A valine in one of the target's loops sits between an aspartate and a glutamate, a small greasy side chain with a negative charge on either side. The target is a DUF3168 domain-containing protein from Sphingomonadaceae, and the binder was a helical minibinder of 65 residues. Every structure here was computed, and every verdict on binding came from assessing those modelled interfaces, not from an experiment.

Target sequence: MSAIHAAALDAQFNAPGSAAADYDDGLSVLPIRVILSQPDVLAGAGQQIVTATMIIDMRRSEVPSPAHSAVVRVGERDADGVLNVSASYQLVDEPLSDVEGLTWSCGAELIAP

Starting binder: DALLDLLRTYAAGVRLFRRLAREHRGAGGSVYLIYRHYHHMYRRRYRYWLPIYRRYRAARARANN

This is the structural model for those sequences.
């Protein structure tokens, strides 16, 4: 894999607008960085802004093979490395890879508190 | 030239995912939304790195002359 592609991606996943998360596939929990995107279609007239549909980007280097129903807990890490979770999402549908094969984008649904 | 290769990849991503999104408009599940998301993501990446590449290329041209 190209070093410049990995470096450009690392910059993106550590920039403002990215978030800390725990990826939990039921067997292990991985601390990762994610980027959350709410699809534009959710803002259409007569549609609720549905918190049940989100797109979560994660790096293949951190999550090589995302599980269909894994849980991604998103929040902020404190100085001790503990994640202060603000929202949890369950991954839905198959993850889709980017052109470089370095990023997974996954549809996700908000898990109600 | 690593930056040029990066930009070429991002431009290819814009074209590919624009096409895939159009082909999957109305499809169930997340597929259309993710392809549209990738189309926008590659466009944003391209717009970010293009001015950086242009400055690099201009600086390199001055150093070579």
């Amino acid at each position: 894999m190209s070093a410049i592609h990995a470096a450009a991606l690392d910059a993106q996943f550590n920039a403002p607008g990215s978030a800390a998360a725990d990826y939990d596939d039921g067997l292990s929990v991985l601390p990762i960085r994610v980027i959350l995107s709410q699809p534009d279609v959710l803002a259409g007239a007569g549609q609720q802004i549905v918190t049940a549909t989100m797109i979560i980007d994660m790096r293949r280097s951190e999550v090589p093979s995302p599980a269909h129903s894994a849980v991604v807990r998103v929040g902020e890490r404190d100085a001790d490395g503990v994640l202060n979770v603000s929202a949890s999402y369950q991954l839905v549908d198959e993850p889709l890879s980017d052109v470089e094969g370095l990023t997974w984008s996954c549809g996700a649904e908000l898990i109600a508190p | 030239d690593a930056l040029l290769d990066l930009l070429r990849t991002y431009a290819a991503g814009v074209r590919l995912f624009r096409r895939l999104a159009r082909e999957h408009r109305g499809a169930g599940g997340s597929v259309y939304l993710i392809y549209r998301h990738y189309h926008h993501m590659y466009r944003r990446r391209y717009r970010y790195w293009l001015p950086i590449y242009r400055r690099y290329r201009a600086a390199r041209a001055r150093a070579n002359n």

Each variant was built from the best design so far, the parent sequence, and compared with it. The starting binder could not be placed on the target with confidence.

## L16Y, S30L and Y38H

The first variant combined L16Y in the binder's first helix with S30L and Y38H in its second, and predicted binding was reduced. The replacements added an aromatic ring, made a small polar residue greasy, and exchanged a phenol for an imidazole. Neither design had a reliable pose, so contacts could not explain the loss. The starting binder remained the parent.

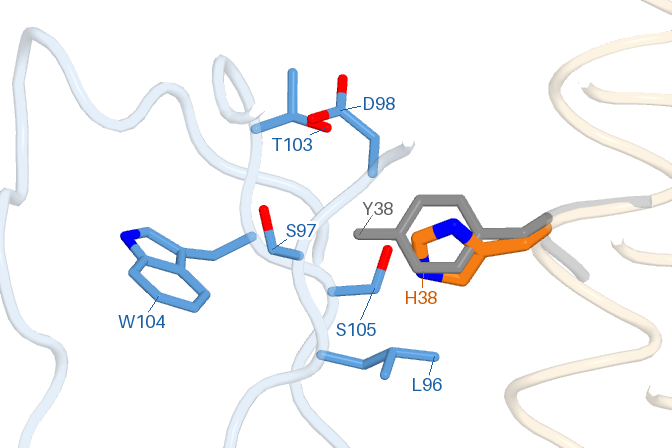
Binder replacement Y38H near target L96, S97, D98 and S105, with the old side chain in gray, the new one in orange and target residues in blue. Throughout, dashed lines are the polar contacts of just the one model drawn; some don't hold up in repeat predictions, and the text doesn't count them.

## Y42F

Y42F, in the second helix, gave weaker predicted binding. Phenylalanine kept the ring but lacked the hydroxyl that lets tyrosine form hydrogen bonds. With both poses uncertain, no particular bond could be blamed, and the tyrosine stayed.

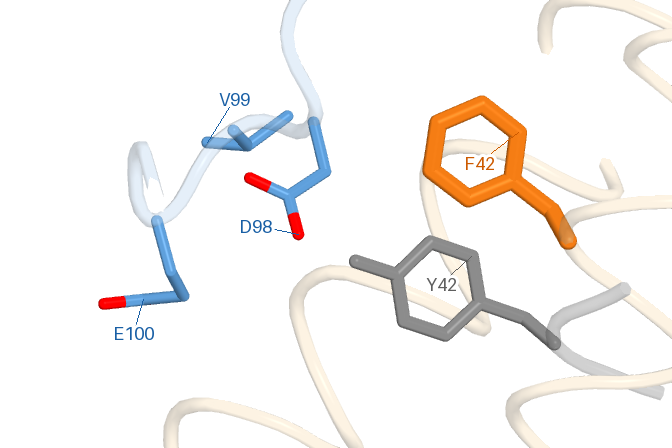
Binder replacement Y42F beside target D98, V99 and E100.

## L3E

Near the start of the first helix, L3E brought a predicted loss. It put a negative charge where a hydrophobic side chain had been. The binder still had no dependable placement from which to read a cause, and the replacement was dropped.

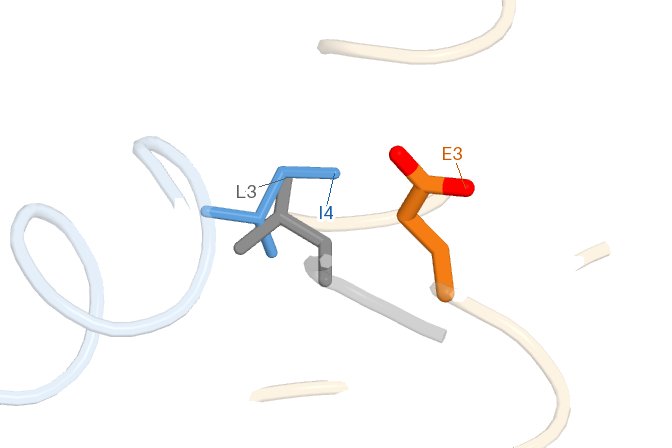
Binder replacement L3E near target I4, with the old binder laid onto the new pose.

## D5G, Y42D and R45E

Predicted binding was reduced when D5G in the first helix was combined with Y42D and R45E in the second. Glycine tends to loosen a helix, and the other replacements made a stretch of the binder more acidic. Either could have mattered, but there was no trustworthy pose to consult, and none of the three was kept.

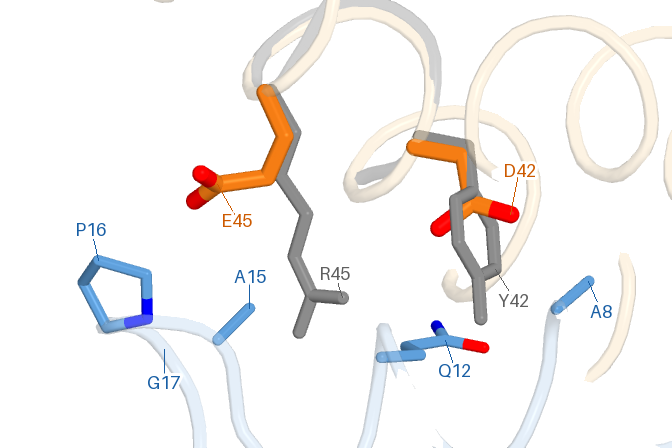
Binder replacements R45E and Y42D with target A8, Q12, A15, P16 and G17, the old binder laid onto the new pose.

## L6N

L6N weakened predicted binding. Asparagine is more polar than leucine and less comfortable in a helix, which may have counted against it in the first helix. The pose remained unresolved, and the parent sequence did not change.

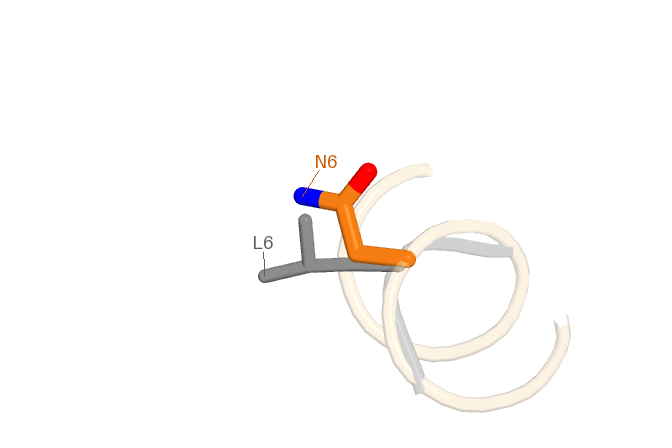
Binder replacement L6N, with the old binder laid onto the new pose and no target residue close enough to draw.

## T9F, F17Y and Y48H

With T9F and F17Y in the first helix and Y48H in the second, predicted binding was improved. The binder now adopted a confident pose. Its F9 lay against H5 in a target helix and against V99 and E100 in the acidic target loop. Binder Y17 also rested on that valine and hydrogen-bonded to its backbone, something the earlier phenylalanine side chain could not have done. Binder H48 made no consistent contact with the target.

Aromatic rings around the valine offered a plausible explanation, though the gain belonged to the replacements as a group. All three were carried forward.

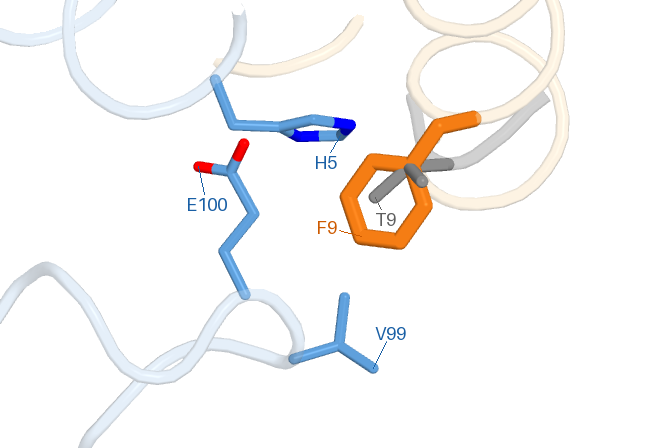
Binder replacement T9F with target H5, V99 and E100.

## Y17W, R25Q and H37F

The combination of Y17W and R25Q in the first helix with H37F in the second caused a large predicted loss. In the parent, binder Y17 had held the backbone of target V99, while binder H37 had leaned on the strand residues I55 and D57 and hydrogen-bonded to the aspartate. Binder R25 had no lasting target contact.

The variant lost its reliable pose. Tryptophan could not offer a donor in the same place as tyrosine, and phenylalanine offered none, so disrupted hydrogen bonding was a reasonable suspect. The effects could not be separated, and all three replacements were discarded.

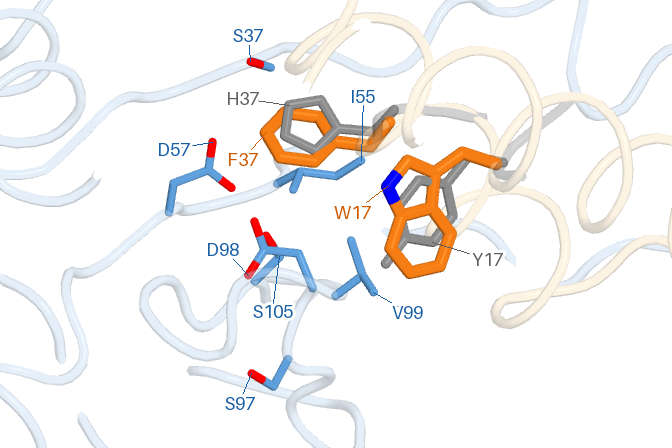
Binder replacements H37F and Y17W near target I55, D57, D98 and V99, with the variant laid onto the earlier design's pose.

## I34L and Y42R

Pairing I34L with Y42R, both in the second helix, left predicted binding weaker. Binder I34 had nestled against target L96, S105 and C106, where the loop met a strand. Binder Y42 had covered target D98 and V99 and hydrogen-bonded to D98.

Leucine merely moved a branch, and arginine might have seemed a natural partner for an acidic loop, yet the variant could not be placed with confidence. Shape may have mattered at either position. The parent was retained.

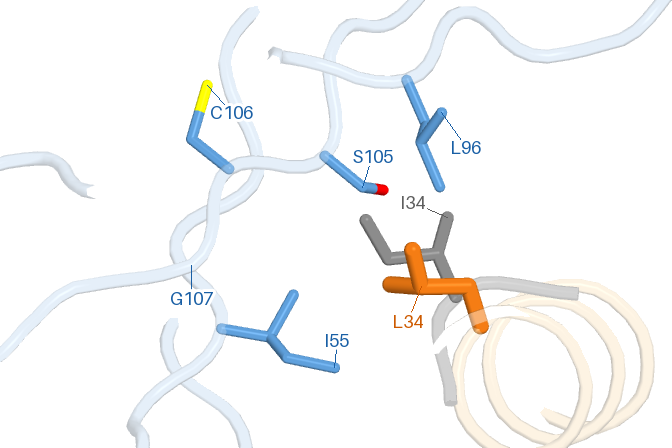
Binder replacement I34L among target I55, L96, S105, C106 and G107.

## I34Y

On its own, I34Y reduced predicted binding. The isoleucine's contacts with target L96, S105 and C106 gave way to an uncertain pose. This suggested a spot suited to isoleucine's compact, branched shape, which a long, flat ring could not reproduce. The isoleucine stayed.

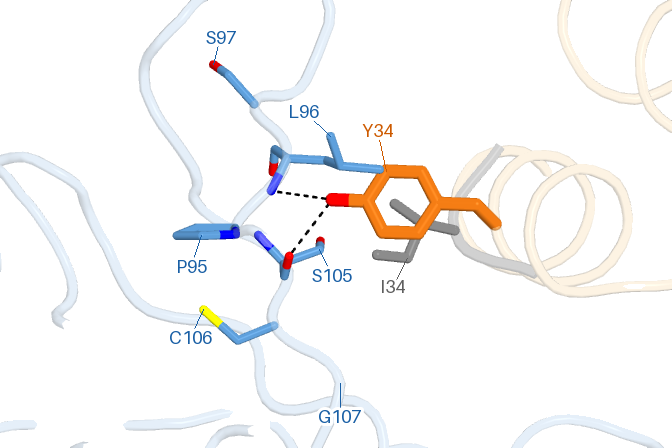
Binder replacement I34Y near target P95, L96, S105 and C106.

## S30Y and W49Y

S30Y and W49Y, toward opposite ends of the second helix, made predicted binding much stronger. Binder S30 had reached only target D93, touching it and forming a hydrogen bond. Y30 gave up that bond but lay against both D93 and L96, and hydrogen-bonded to the backbones of target E94 in the loop and G107 in the strand. At binder position 49, tyrosine touched target A8 just as tryptophan had.

Nearby, binder L33 and I34 gained contact with target I55, while I34 left target S105 and H37 stopped pressing against target D57. The bridge that Y30 made between loop and strand was the likelier source of the gain, but neither replacement was tested alone. Both entered the parent sequence.

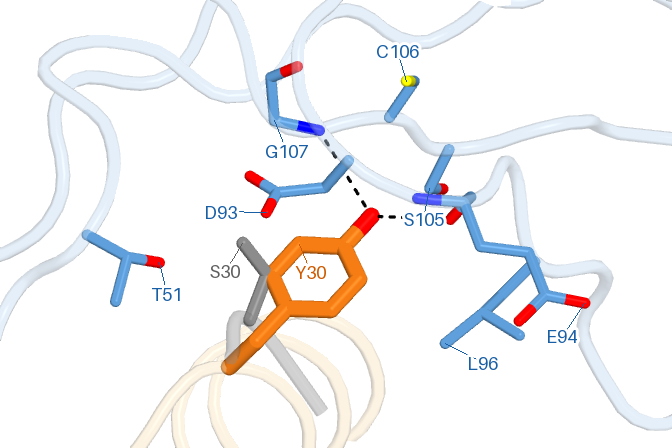
Binder replacement S30Y with target D93, E94, L96 and G107.

## F9T and N65Q

Restoring threonine with F9T, together with N65Q at the binder's tail, left predicted binding essentially unchanged. Binder T9 lost the ring's contact with target V99, but still touched H5 and E100 and added a hydrogen bond to H5. Neither residue at binder position 65 engaged the target steadily.

The new bond may have compensated for the smaller side chain, amid several contact shifts along the second helix. Phenylalanine was evidently not indispensable in this background, but with no gain to adopt, the parent kept F9 and N65.

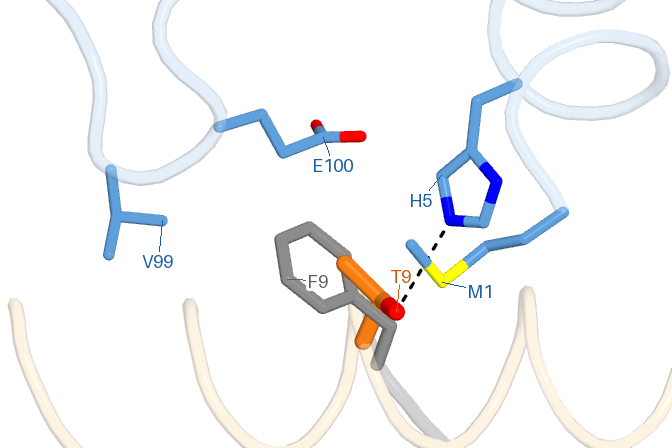
Binder replacement F9T with target M1, H5, V99 and E100.

## A27R

A predicted loss followed A27R at the end of the first helix. The alanine had only grazed target Q47, and the arginine found no steady partner. The more telling change was at nearby binder Y30, which gained contact with target V92 but lost L96 and its hydrogen bonds to the E94 and G107 backbones. The long, charged side chain may have disturbed that end of the binder indirectly, and it was not kept.

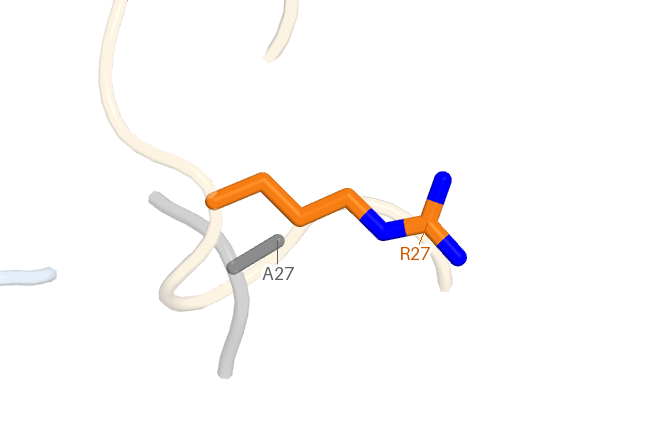
Binder replacement A27R, with no target residue close enough to draw.

## F9L

Predicted binding was sharply reduced by F9L. Like threonine, leucine at this binder position touched target H5 and E100 and missed V99, but it could not hydrogen-bond to H5. Farther away, binder Y30 lost contact with target L96 and binder M41 with target D98.

One reading was that the position needed either the reach of a ring or a polar bond, and leucine supplied neither. These small contact changes did not fully explain the size of the loss. F9 stayed.

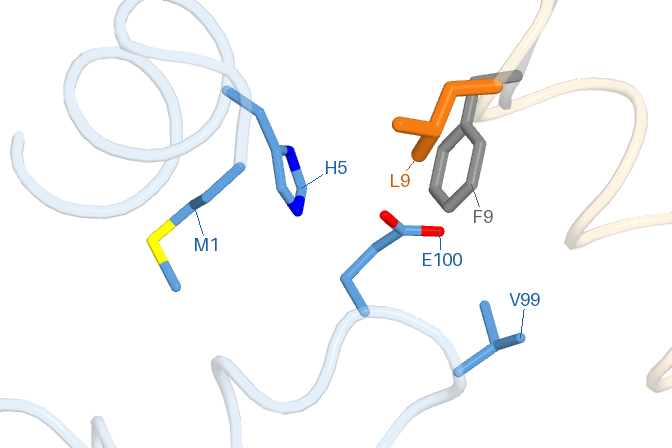
Binder replacement F9L with target M1, H5, V99 and E100.

## G13A

G13A, in the middle of the first helix, produced a predicted gain. Glycine had made no consistent target contact, whereas alanine's methyl group just brushed target V99. Binder M41 lost its contact with target D98.

So light a touch was unlikely to be the whole explanation. Alanine favors a helix much more than glycine does, and it may have steadied the segment between binder F9 and Y17. This variant became the parent sequence.

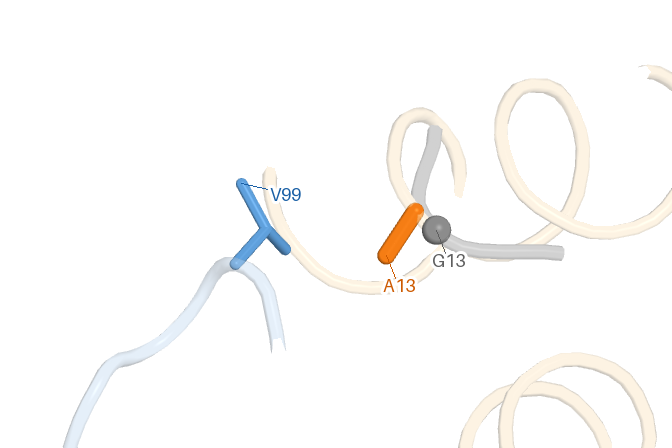
Binder replacement G13A beside target V99.

## Y10F

Removing a hydroxyl from the first helix with Y10F made predicted binding much weaker. Binder Y10 had only skimmed target A8 and E100, and F10 kept just the faint contact with A8. Elsewhere, binder A2 and L3 came away from target I4, and binder Y30 lost its hydrogen bond to the target E94 backbone, although some contacts with the target strand were added.

The hydroxyl may have helped position the helix, but its own sparse contacts did not account for such a large effect. The tyrosine was retained.

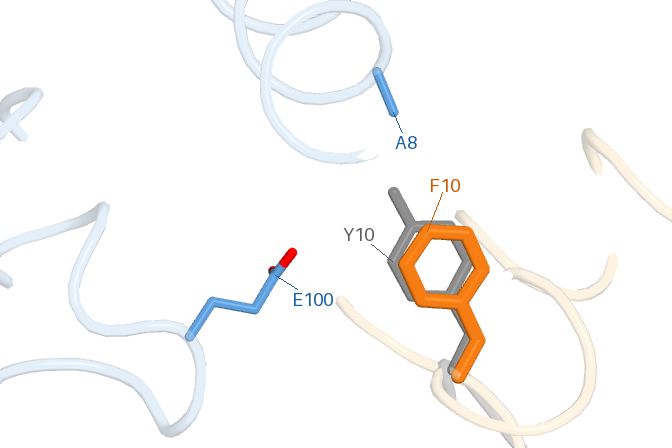
Binder replacement Y10F near target A8 and E100.

## I34W

I34W led to a large predicted loss. In the parent, binder I34 now sat against target I55 and L96, and with tryptophan there the binder no longer settled into a dependable pose. Crowding was the likely cause. Together with the tyrosine and leucine variants, this pointed to a preference for isoleucine's particular shape, and the parent stood.

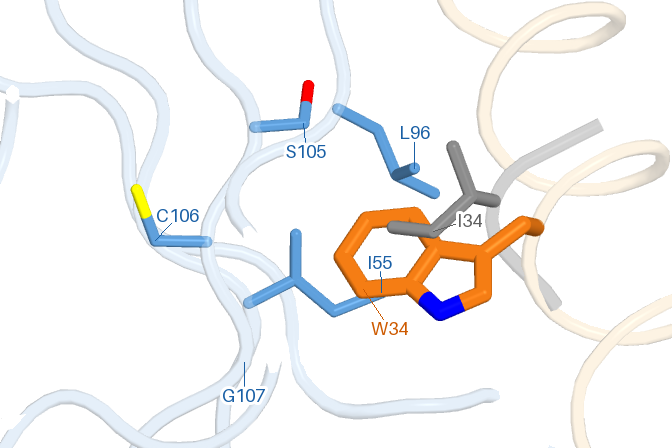
Binder replacement I34W among target I55, L96, S105, C106 and G107.

## Y42E

With Y42E, predicted binding was reduced. The binder lost the tyrosine's hydrogen bond to target D98 and its contacts with D98 and V99, and the glutamate sat close to the like charge of target E100. Binder Y38 gained hydrogen bonds to the target T103 and S105 backbones, but these did not make up the difference.

Repulsion probably contributed, though charge could not explain every result here, since variants carrying phenylalanine or arginine had also fared worse. Tyrosine's pairing of a ring with a hydroxyl seemed the best match, and it was kept.

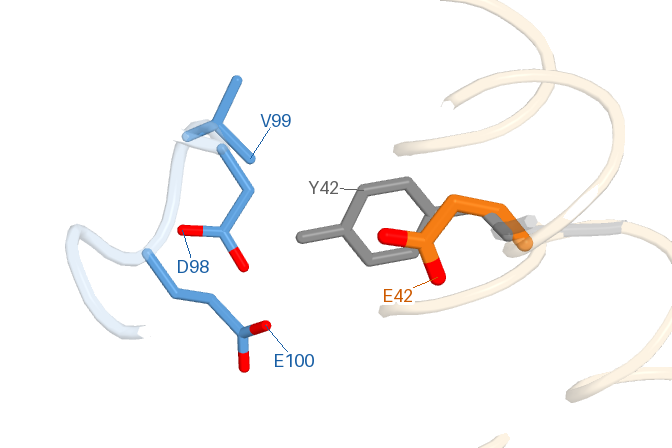
Binder replacement Y42E beside target D98, V99 and E100.

## What the target favors

The best design overall was the G13A variant, which carried T9F, G13A, F17Y, S30Y, Y48H and W49Y. Its modelled interface was confident, and its predicted binding was far stronger than that of the starting binder.

Final binder: DALLDLLRFYAAAVRLYRRLAREHRGAGGYVYLIYRHYHHMYRRRYRHYLPIYRRYRAARARANN

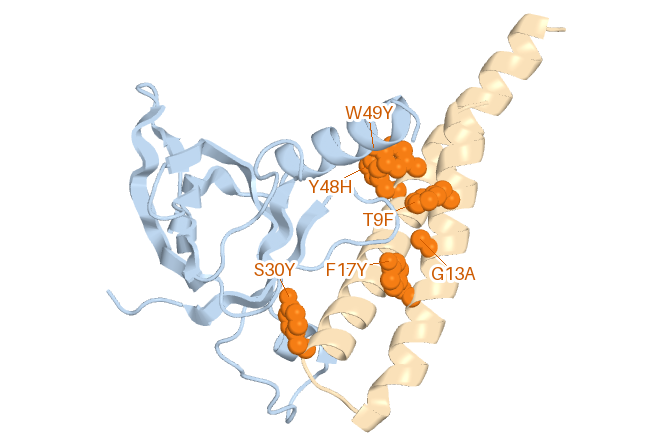
The final complex, with the target in pale blue, the binder in pale orange and side chains that differ from the start as orange spheres.

The predictions favor surrounding target V99 with hydrophobic and aromatic surface, supplied here by binder F9, L16, Y17 and Y42, with a helix-friendly alanine at position 13. Along the target loop they favor tyrosines, which can cover a surface and hydrogen-bond to it at once. Binder Y17 bonded to the V99 backbone, Y42 to D98, Y30 to the E94 and G107 backbones, and Y38 to the L96 and D98 backbones and to S105.

Against target I55 and L96, the models prefer isoleucine at binder position 34. The target's acidic residues also found polar partners, with binder H37 bonding to D57 and binder R45 forming a salt bridge with E100, although neither was changed in isolation. Binder A2, L3, L6 and Y49 provided nonpolar contact with the target helix bearing I4, H5 and A8.

The predictions argue against large rings at binder position 34, an acid at 42, leucine at 9, arginine at 27 and removing the hydroxyl of Y10. Those last two cases suggest that a residue can matter to the modelled interface even when it hardly meets the target.